Substitutions in a Minibinder Against a Brix Domain Protein

The target was the probable Brix domain-containing ribosomal biogenesis protein from Methanobrevibacter.

Target sequence: MLISTSRKPSQKTRKFCKVLARTTDSTSVNRGKMNMRELLLKALEVDEYNVAVVNEIKGNPSRISFYSNKGELLLTLLVGVTLENEKTNIAPSQLKMVSEVGELNVLSEILDFDLVDSAEDNYILIAKSEDSPARIQFINKFGDKLKFQINVKKIIEVSND

Starting design, a minibinder: SELEIMIDYIVDELDDIGDIEEITGDTSYEDVIRRDLKELFRQAFPDHAEEADRLIDDFFDSQ

Modelled complex:
Amino acid sequence: MLISTSRKPSQKTRKFCKVLARTTDSTSVNRGKMNMRELLLKALEVDEYNVAVVNEIKGNPSRISFYSNKGELLLTLLVGVTLENEKTNIAPSQLKMVSEVGELNVLSEILDFDLVDSAEDNYILIAKSEDSPARIQFINKFGDKLKFQINVKKIIEVSND
Amino acid sequence: SELEIMIDYIVDELDDIGDIEEITGDTSYEDVIRRDLKELFRQAFPDHAEEADRLIDDFFDSQ
């Protein structure tokens, strides 16, 4: 997946995109002056199909919109993020996904990961949360949970009605 | 100001929506994105939730 931002992102948002790319086997690019057409073309140039656009409020990543390579809106997440300086220790080519939240199973298709029932290490966990619809957690190749996580405040599905 | 933050966000989003509608030929995403922004601004600017809703509608209806 290609990851970029709205225009004029904060340093926190730039760091978030870089860490997200390392933890999801994705490519992060600076938005610069690119419009959406140019961003979709950039994805094809780097052999990525789906595009995520990260928007911020008050310097904090707050929304992630996922687009197909044809510009179709696939999913939108309203988010809060926990971002710490840490080594990720992820093996990108061996990533798997475990989901406890069925509405987010589509992320395995968007990110092109195998959705498995369980894993011991090197996986993305879509976890249930008591105070939000989901929490996206990252377990490294040693089985340790990263401090990096995404709190999903709202899942916004595309409707055809 | 919080109002300026809201306006800048809406303008940038409408620019991206315009590109997507041109690329896909599909205008159905406008209603989805309008709802997304209203929910986002209710969470981010709770003291201005009704003003934010009207602001979003004003910008989306004027394009």

Structures and changes in binding alike were computed, not measured in the laboratory.

The first mutant was D19Q/L40K. In the starting design, D19 on helix 1 made a hydrogen bond to the backbone of the target's M36 and packed on that residue, while L40 on helix 2 lay against the target's I57 and L78. The double mutant was predicted to bind more weakly, so the starting design remained the working design. No reliable placement came out for it, so its new contacts cannot be read. One likely reason is that lysine brought a charge to a greasy spot, though D19Q may have contributed.

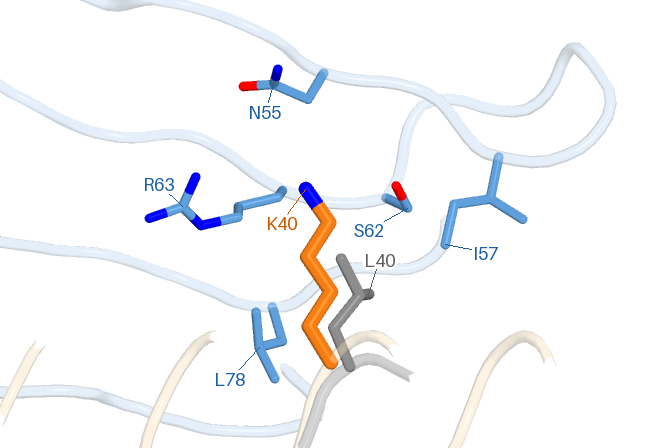
Close-up of L40K laid onto the earlier design's pose, with the old side chain gray, the new one orange, and target residues N55, I57, S62, R63 and L78 blue. Dashes in these pictures mark polar contacts in a single prediction; the description keeps to bonds found in a majority of the models.

The next mutant carried A44E alone. A44, on helix 2, packed its small side chain on the target's I57. The substitution was predicted to be harmless, neither better nor worse, and was not carried forward. E44 still touched I57 and added a salt bridge with the target's K153, but elsewhere the binder's Y29 lost its contact with the target's V158. The new charge pair may simply have been offset by that loss.

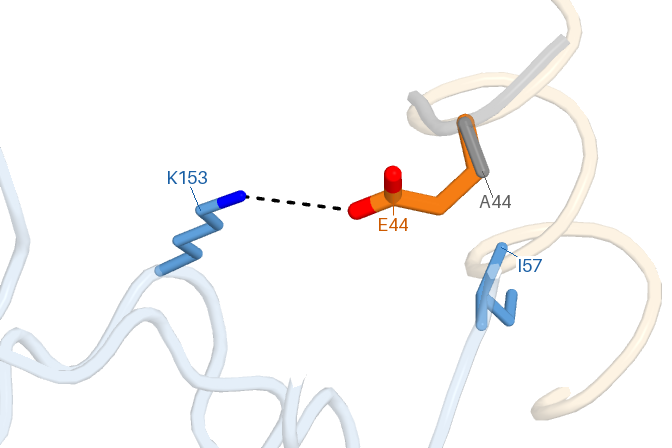
Close-up of A44E with target residues I57 and K153.

D12Y/E22W/F45D changed three places at once. D12 on helix 1 formed a salt bridge with the target's R7, E22 on the same helix only grazed the target's R37, and F45, in the loop after helix 2, packed on the target's I57 and K58. The mutant was inferior by the score, and the working design stood. Its pose was too uncertain to show what the new side chains did. D12Y removed a charge that had faced an arginine, and F45D removed an aromatic ring; either could have hurt, and the trial cannot separate them.

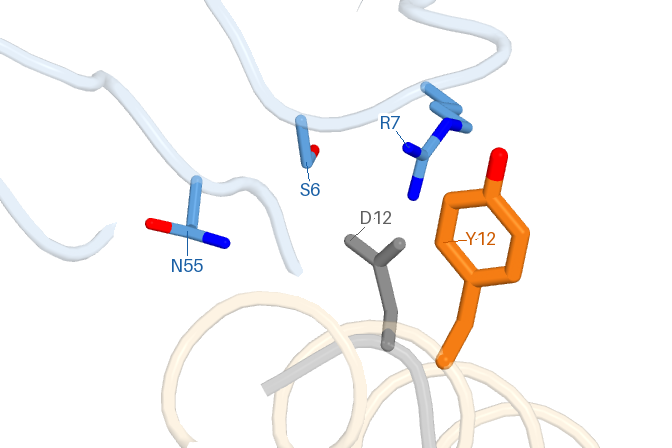
Close-up of D12Y laid onto the earlier design's pose, with target residues S6, R7 and N55.

E2R/Y29L came next. E2, at the start of helix 1, formed a salt bridge with the target's K58, and Y29, in the loop between the helices, packed on the target's L73 and V158. Together the substitutions were predicted to be harmful and were dropped. The mutant's contacts could not be settled. E2R put a positive charge where a negative one had met a lysine, which probably did not help, but the loss of the tyrosine ring may have mattered as well.

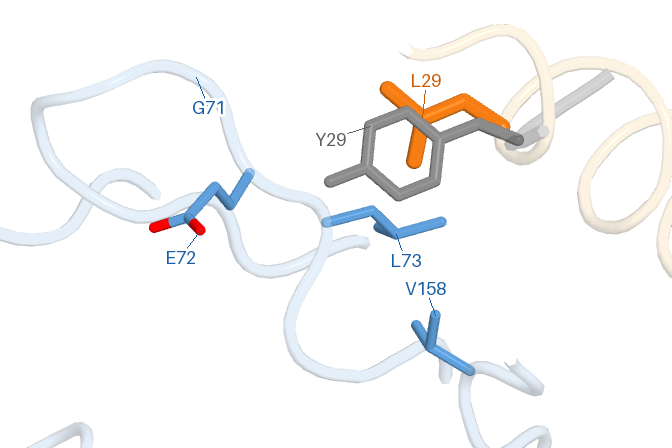
Close-up of Y29L laid onto the earlier design's pose, with target residues G71, E72, L73 and V158.

In E13P/E22D/A44K, the first substitution replaced a helix 1 residue that made a salt bridge with the target's R63. E22 barely met the target's R37, and A44 packed on the target's I57. This mutant was predicted to bind more weakly, leaving the working design unchanged. Again no dependable set of new contacts was available. Proline cannot replace the charge that faced R63 and tends to disturb a helix, a plausible cause, though not one isolated here.

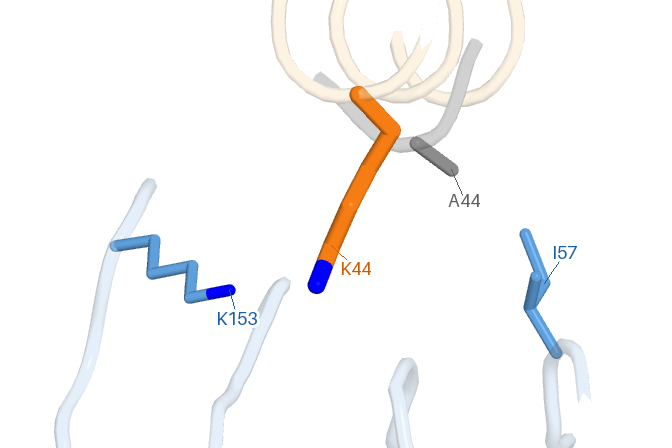
Close-up of A44K laid onto the earlier design's pose, with target residues I57 and K153.

E22Y tested position 22 by itself. The glutamate had little more than a glancing contact with the target's R37. The single substitution was predicted to be harmful and was not kept. Where the tyrosine went is unclear, since the predicted pose was not trustworthy. Perhaps a bulky ring fitted poorly there, or the negative charge near an arginine was worth more than its slight contact suggested.

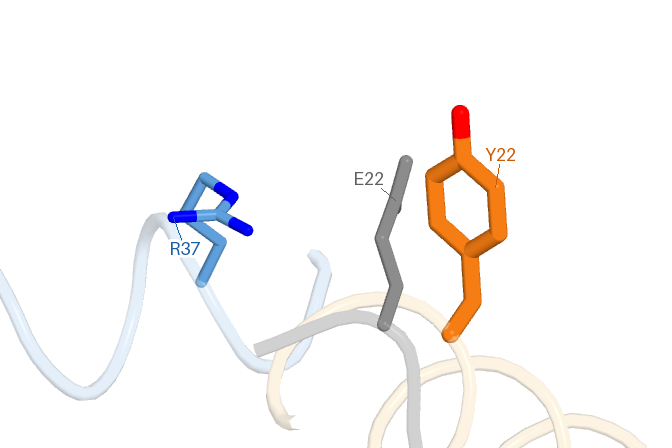
Close-up of E22Y laid onto the earlier design's pose, with target residue R37.

D15P was another single substitution on helix 1, at a residue whose acid made a salt bridge with the target's R7. The mutant was inferior by the score, and the working design held its place. Its interface could not be modelled with confidence. Proline both removed the charge and is a poor fit within a helix, so either effect could explain the result.

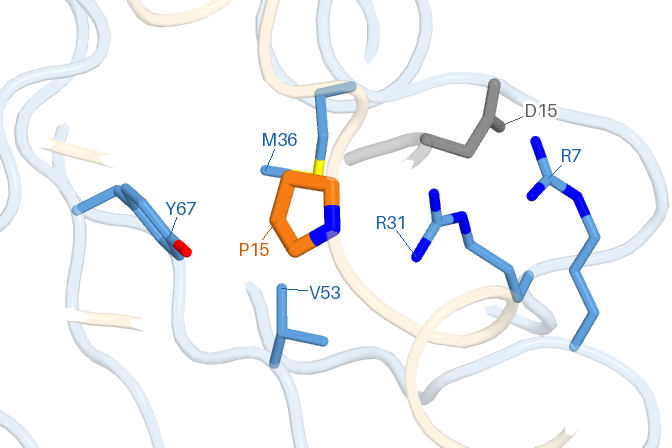
Close-up of D15P laid onto the earlier design's pose, with target residues R7, R31, M36, V53 and Y67.

E13D shortened the acid at position 13, which made a salt bridge with the target's R63. This mutant was predicted to bind far more tightly and became the working design. D13 kept the salt bridge, and nearby Y9 gained a hydrogen bond to the backbone of the target's K58. Y9 also lost its packing on the target's N55, while D12 and D15 lost their salt bridges with R7. With gains and losses so mixed, the contacts do not account for so large an improvement.

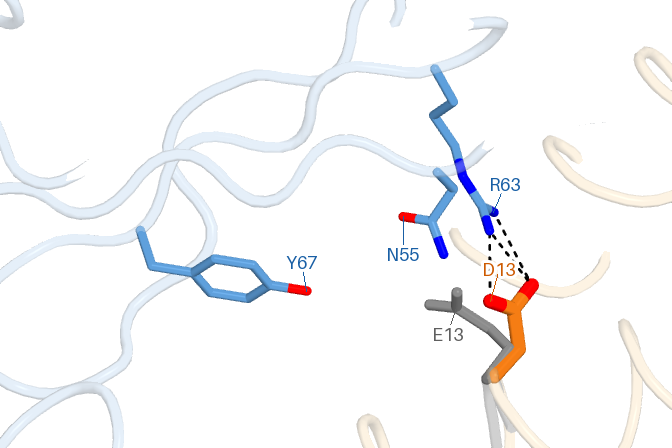
Close-up of E13D with target residues N55, R63 and Y67.

Y9H/D15N/L40V was built on that design. Y9 packed on the target's I57 and bonded to the backbone of K58; D15 now scarcely met R7; L40 packed on the target's S62, R63 and L78. The combination was predicted to bind about as tightly as before, so it was not adopted. H9 stayed on I57, also packed on E56 and bonded to that residue's backbone instead of K58's. N15 had no steady partner, and V40 packed on I57 and L78. Histidine and valine probably kept enough of the original character to avoid a penalty.

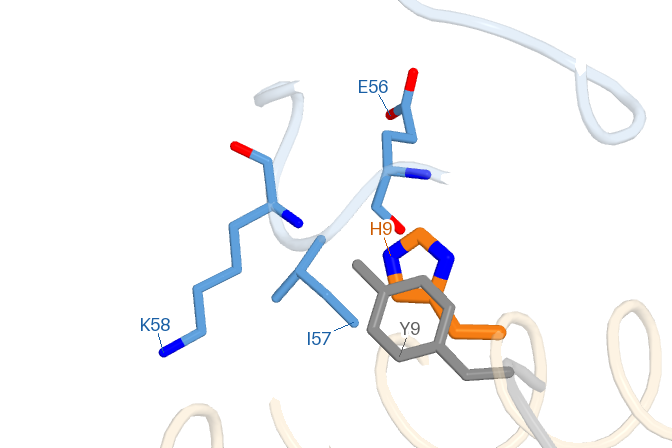
Close-up of Y9H with target residues E56, I57 and K58.

D19E/I20F/I23T altered three neighbours on helix 1. D19 bonded to the backbone of the target's M36 and packed on it; I20 packed on the target's M36, Y67 and G71; I23 packed on M36, R37 and L40. The mutant was predicted to bind far more weakly and was discarded. Its contacts could not be assigned. A larger ring at 20 and a smaller, more polar side chain at 23 may have upset the packing, but no single substitution can be blamed.

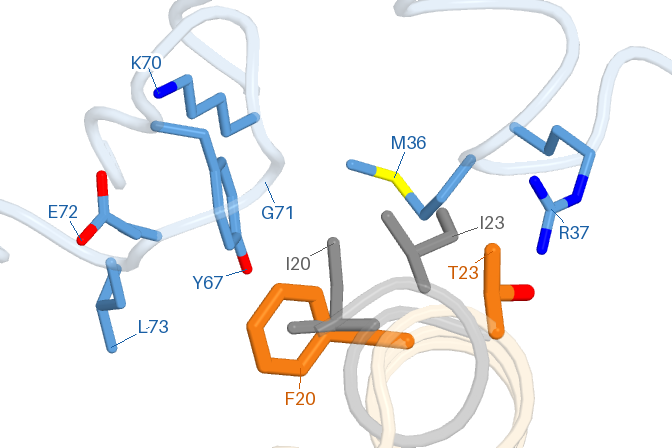
Close-up of I20F and I23T laid onto the earlier design's pose, with target residues M36, R37, Y67, K70, G71, E72 and L73.

Y9M/D13E/E39H followed. Y9 had its packing on I57 and its bond to the K58 backbone, D13 its salt bridge with R63, and E39, on helix 2, packed on the target's L78 and K154 and made a salt bridge with the latter. The mutant was predicted to bind more weakly and went no further. M9 kept only the packing on I57, E13 kept its salt bridge, and H39 kept only the packing on K154. The lost polar contacts at 9 and 39 are a reasonable explanation, without showing which mattered more.

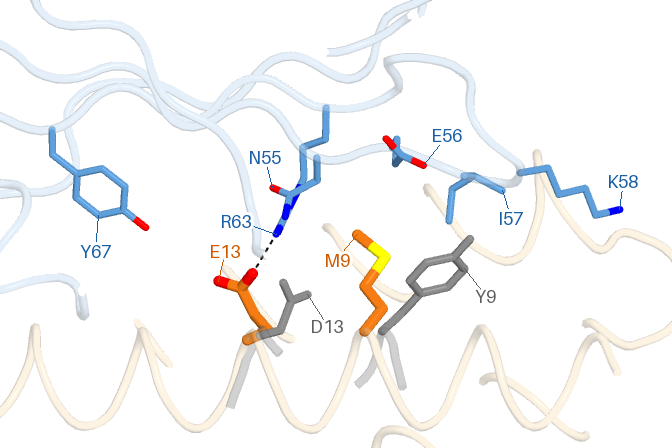
Close-up of Y9M and D13E with target residues N55, E56, I57, K58, R63 and Y67.

I23Y/V32N/Q43W touched both helices. I23 packed on the target's M36, R37 and L40, while V32 and Q43, both on helix 2, had only marginal contact, V32 with the target's L73 and I156, Q43 with K153. The mutant was inferior by the score, so the working design was retained. Y23 spread over R37, L40, L41, K70 and G71 and bonded to the backbone of N69, and W43 packed on K153. N32 touched nothing steadily, and E39 lost L78. More contacts did not mean a better prediction, and the contacts do not say why.

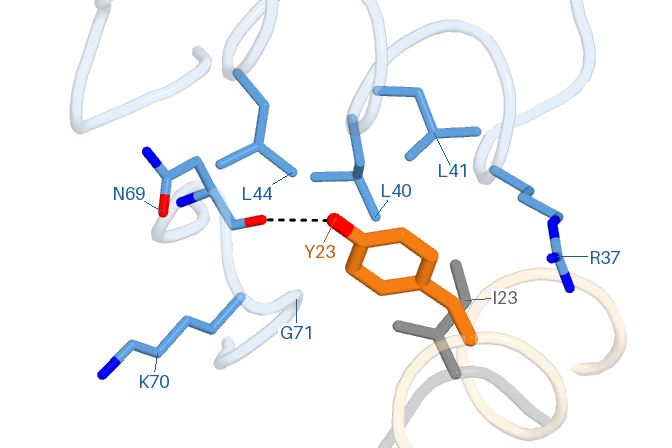
Close-up of I23Y with target residues R37, L40, L41, L44, N69, K70 and G71.

T24K/L40M paired the end of helix 1 with helix 2. T24 packed on the target's G71, and L40 on its S62, R63 and L78. The pair was predicted to be very harmful and was rejected. No firm pose emerged. Lysine is much larger than threonine and carries a charge, so it may have suited the space beside a glycine badly, but the effect of methionine was not separated.

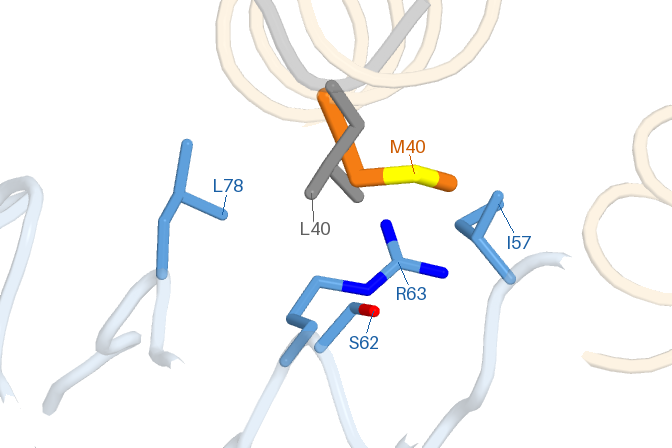
Close-up of L40M laid onto the earlier design's pose, with target residues I57, S62, R63 and L78.

F45Y was tried alone. The phenylalanine packed on the target's K58. The mutant was predicted to bind more tightly and became the working design. Y45 still packed on K58, and L40 gained contact with I57, although E2 lost its salt bridge with K58. Tyrosine keeps the aromatic ring and adds a hydroxyl, which may suit this partly polar spot better.

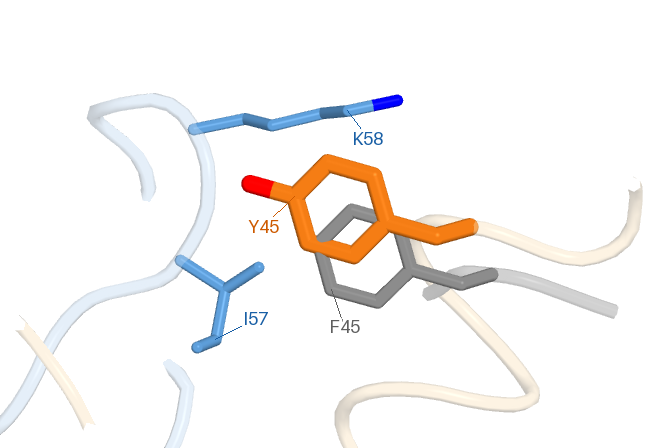
Close-up of F45Y with target residues I57 and K58.

Y9E/E21F/L40T was made from that design. Y9 packed on I57 and bonded to the backbone of K58, E21 had no steady target contact, and L40 packed on I57, S62, R63 and L78. The trio was predicted to be helpful and was carried forward. E9 repeated the contacts of Y9, and F21 still touched nothing steadily. T40 kept I57 and gained a hydrogen bond to R63, while D13 exchanged its salt bridge with R63 for a hydrogen bond to N55. Threonine's mix of greasy and polar character may have suited position 40, but the gain belongs to the trio.

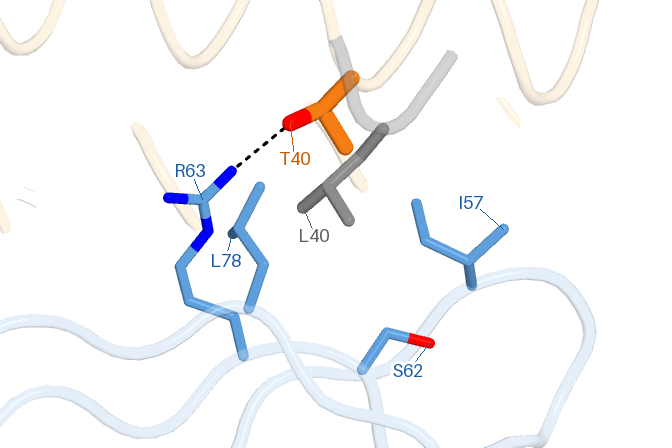
Close-up of L40T with target residues I57, S62, R63 and L78.

I20M replaced one greasy side chain with another. I20 packed on the target's M36, Y67 and G71. The mutant was predicted to bind more weakly, and the working design stayed as it was. M20 touched the same three residues, while A44 lost I57 and D36 on helix 2 gained a salt bridge with K154. The contacts offer no clear reason.

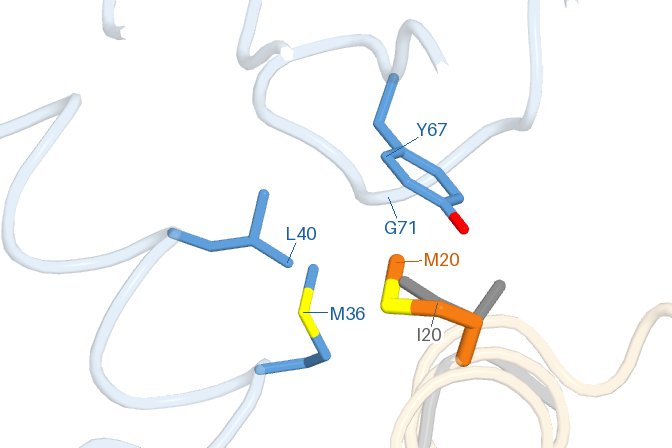
Close-up of I20M with target residues M36, L40, Y67 and G71.

E9A/R35Q removed two charges. E9 packed on I57 and bonded to the backbone of K58; R35, on helix 2, merely brushed the target's D161. The mutant was predicted to bind about equally well and was not carried forward. Neither A9 nor Q35 had a steady partner, although D16 gained a salt bridge with R7. E9's contacts may therefore have been worth little, or their loss was offset elsewhere.

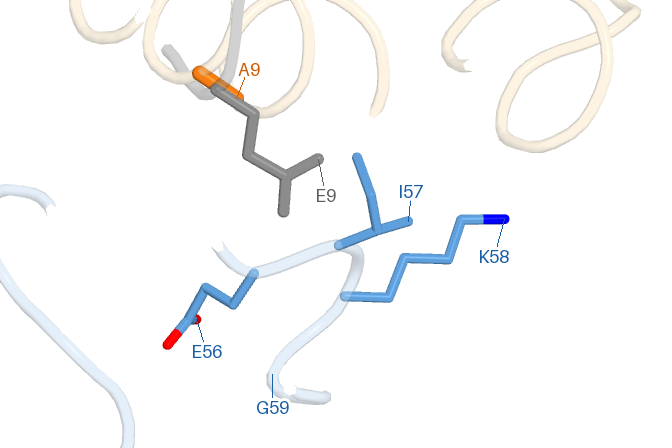
Close-up of E9A with target residues E56, I57, K58 and G59.

D13E/I20A restored the longer acid at 13 and trimmed position 20. D13 bonded to and packed on N55, and I20 packed on M36, Y67 and G71. The mutant was superior by the score and became the working design. E13 regained the salt bridge with R63 while still packing on N55, whereas A20 kept only Y67. The longer acid's reach to R63 may have helped, but the two substitutions were not tested apart.

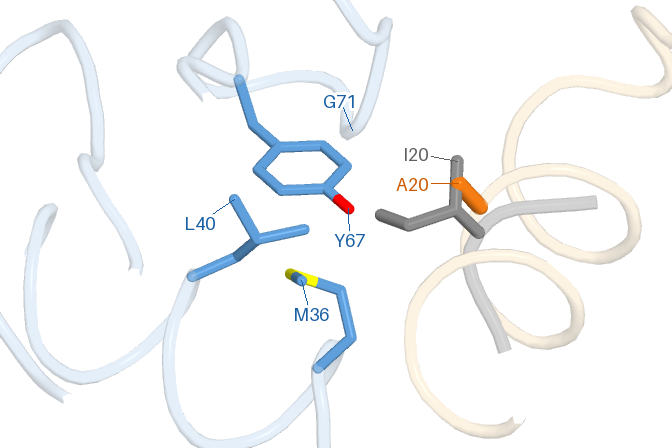
Close-up of I20A with target residues M36, L40, Y67 and G71.

This mutant was the best overall, predicted to bind far more tightly than the starting design. It differed from the start by Y9E/I20A/E21F/L40T/F45Y, with position 13 back to glutamate.

Final design: SELEIMIDEIVDELDDIGDAFEITGDTSYEDVIRRDLKETFRQAYPDHAEEADRLIDDFFDSQ

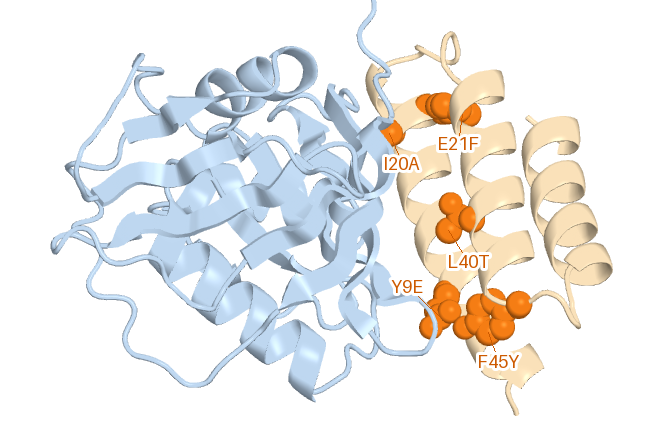
The whole final complex, with the target pale blue, the binder pale orange, and the side chains that differ from the start shown as orange spheres.

Whether any of these designs really binds is unknown, but the predictions favored a consistent pattern. The target offers a line of basic residues, and the final design met them with acids: E13 and D36 with R63, D15 with R7, D16 with R31, and D36 and E39 with K154. Position 13 needed an acid, but its best length seemed to depend on the surrounding sequence. At 15, asparagine was tolerated in company, while proline was harmful alone, so proline is best kept out of helix 1.

Between the charges, the predictions favored side chains of modest size. D19 and I23 held the area around M36, and every mutant that changed either was worse, though always with other substitutions. At 20, methionine was harmful alone, and alanine appeared in a winning pair. T24 sat beside G71, where a lysine is a doubtful choice. At 40, threonine appeared in a winning trio and valine in a neutral one, while lysine and methionine appeared only in losing pairs.

At 45, an aromatic ring with a hydroxyl was favored against K58, and Y29 is best left to pack on L73 and V158. Position 9 looked forgiving, as did alanine or glutamate at 44. Position 22 was not: tyrosine was harmful there even alone, so a weak contact is no proof that a residue is free to change.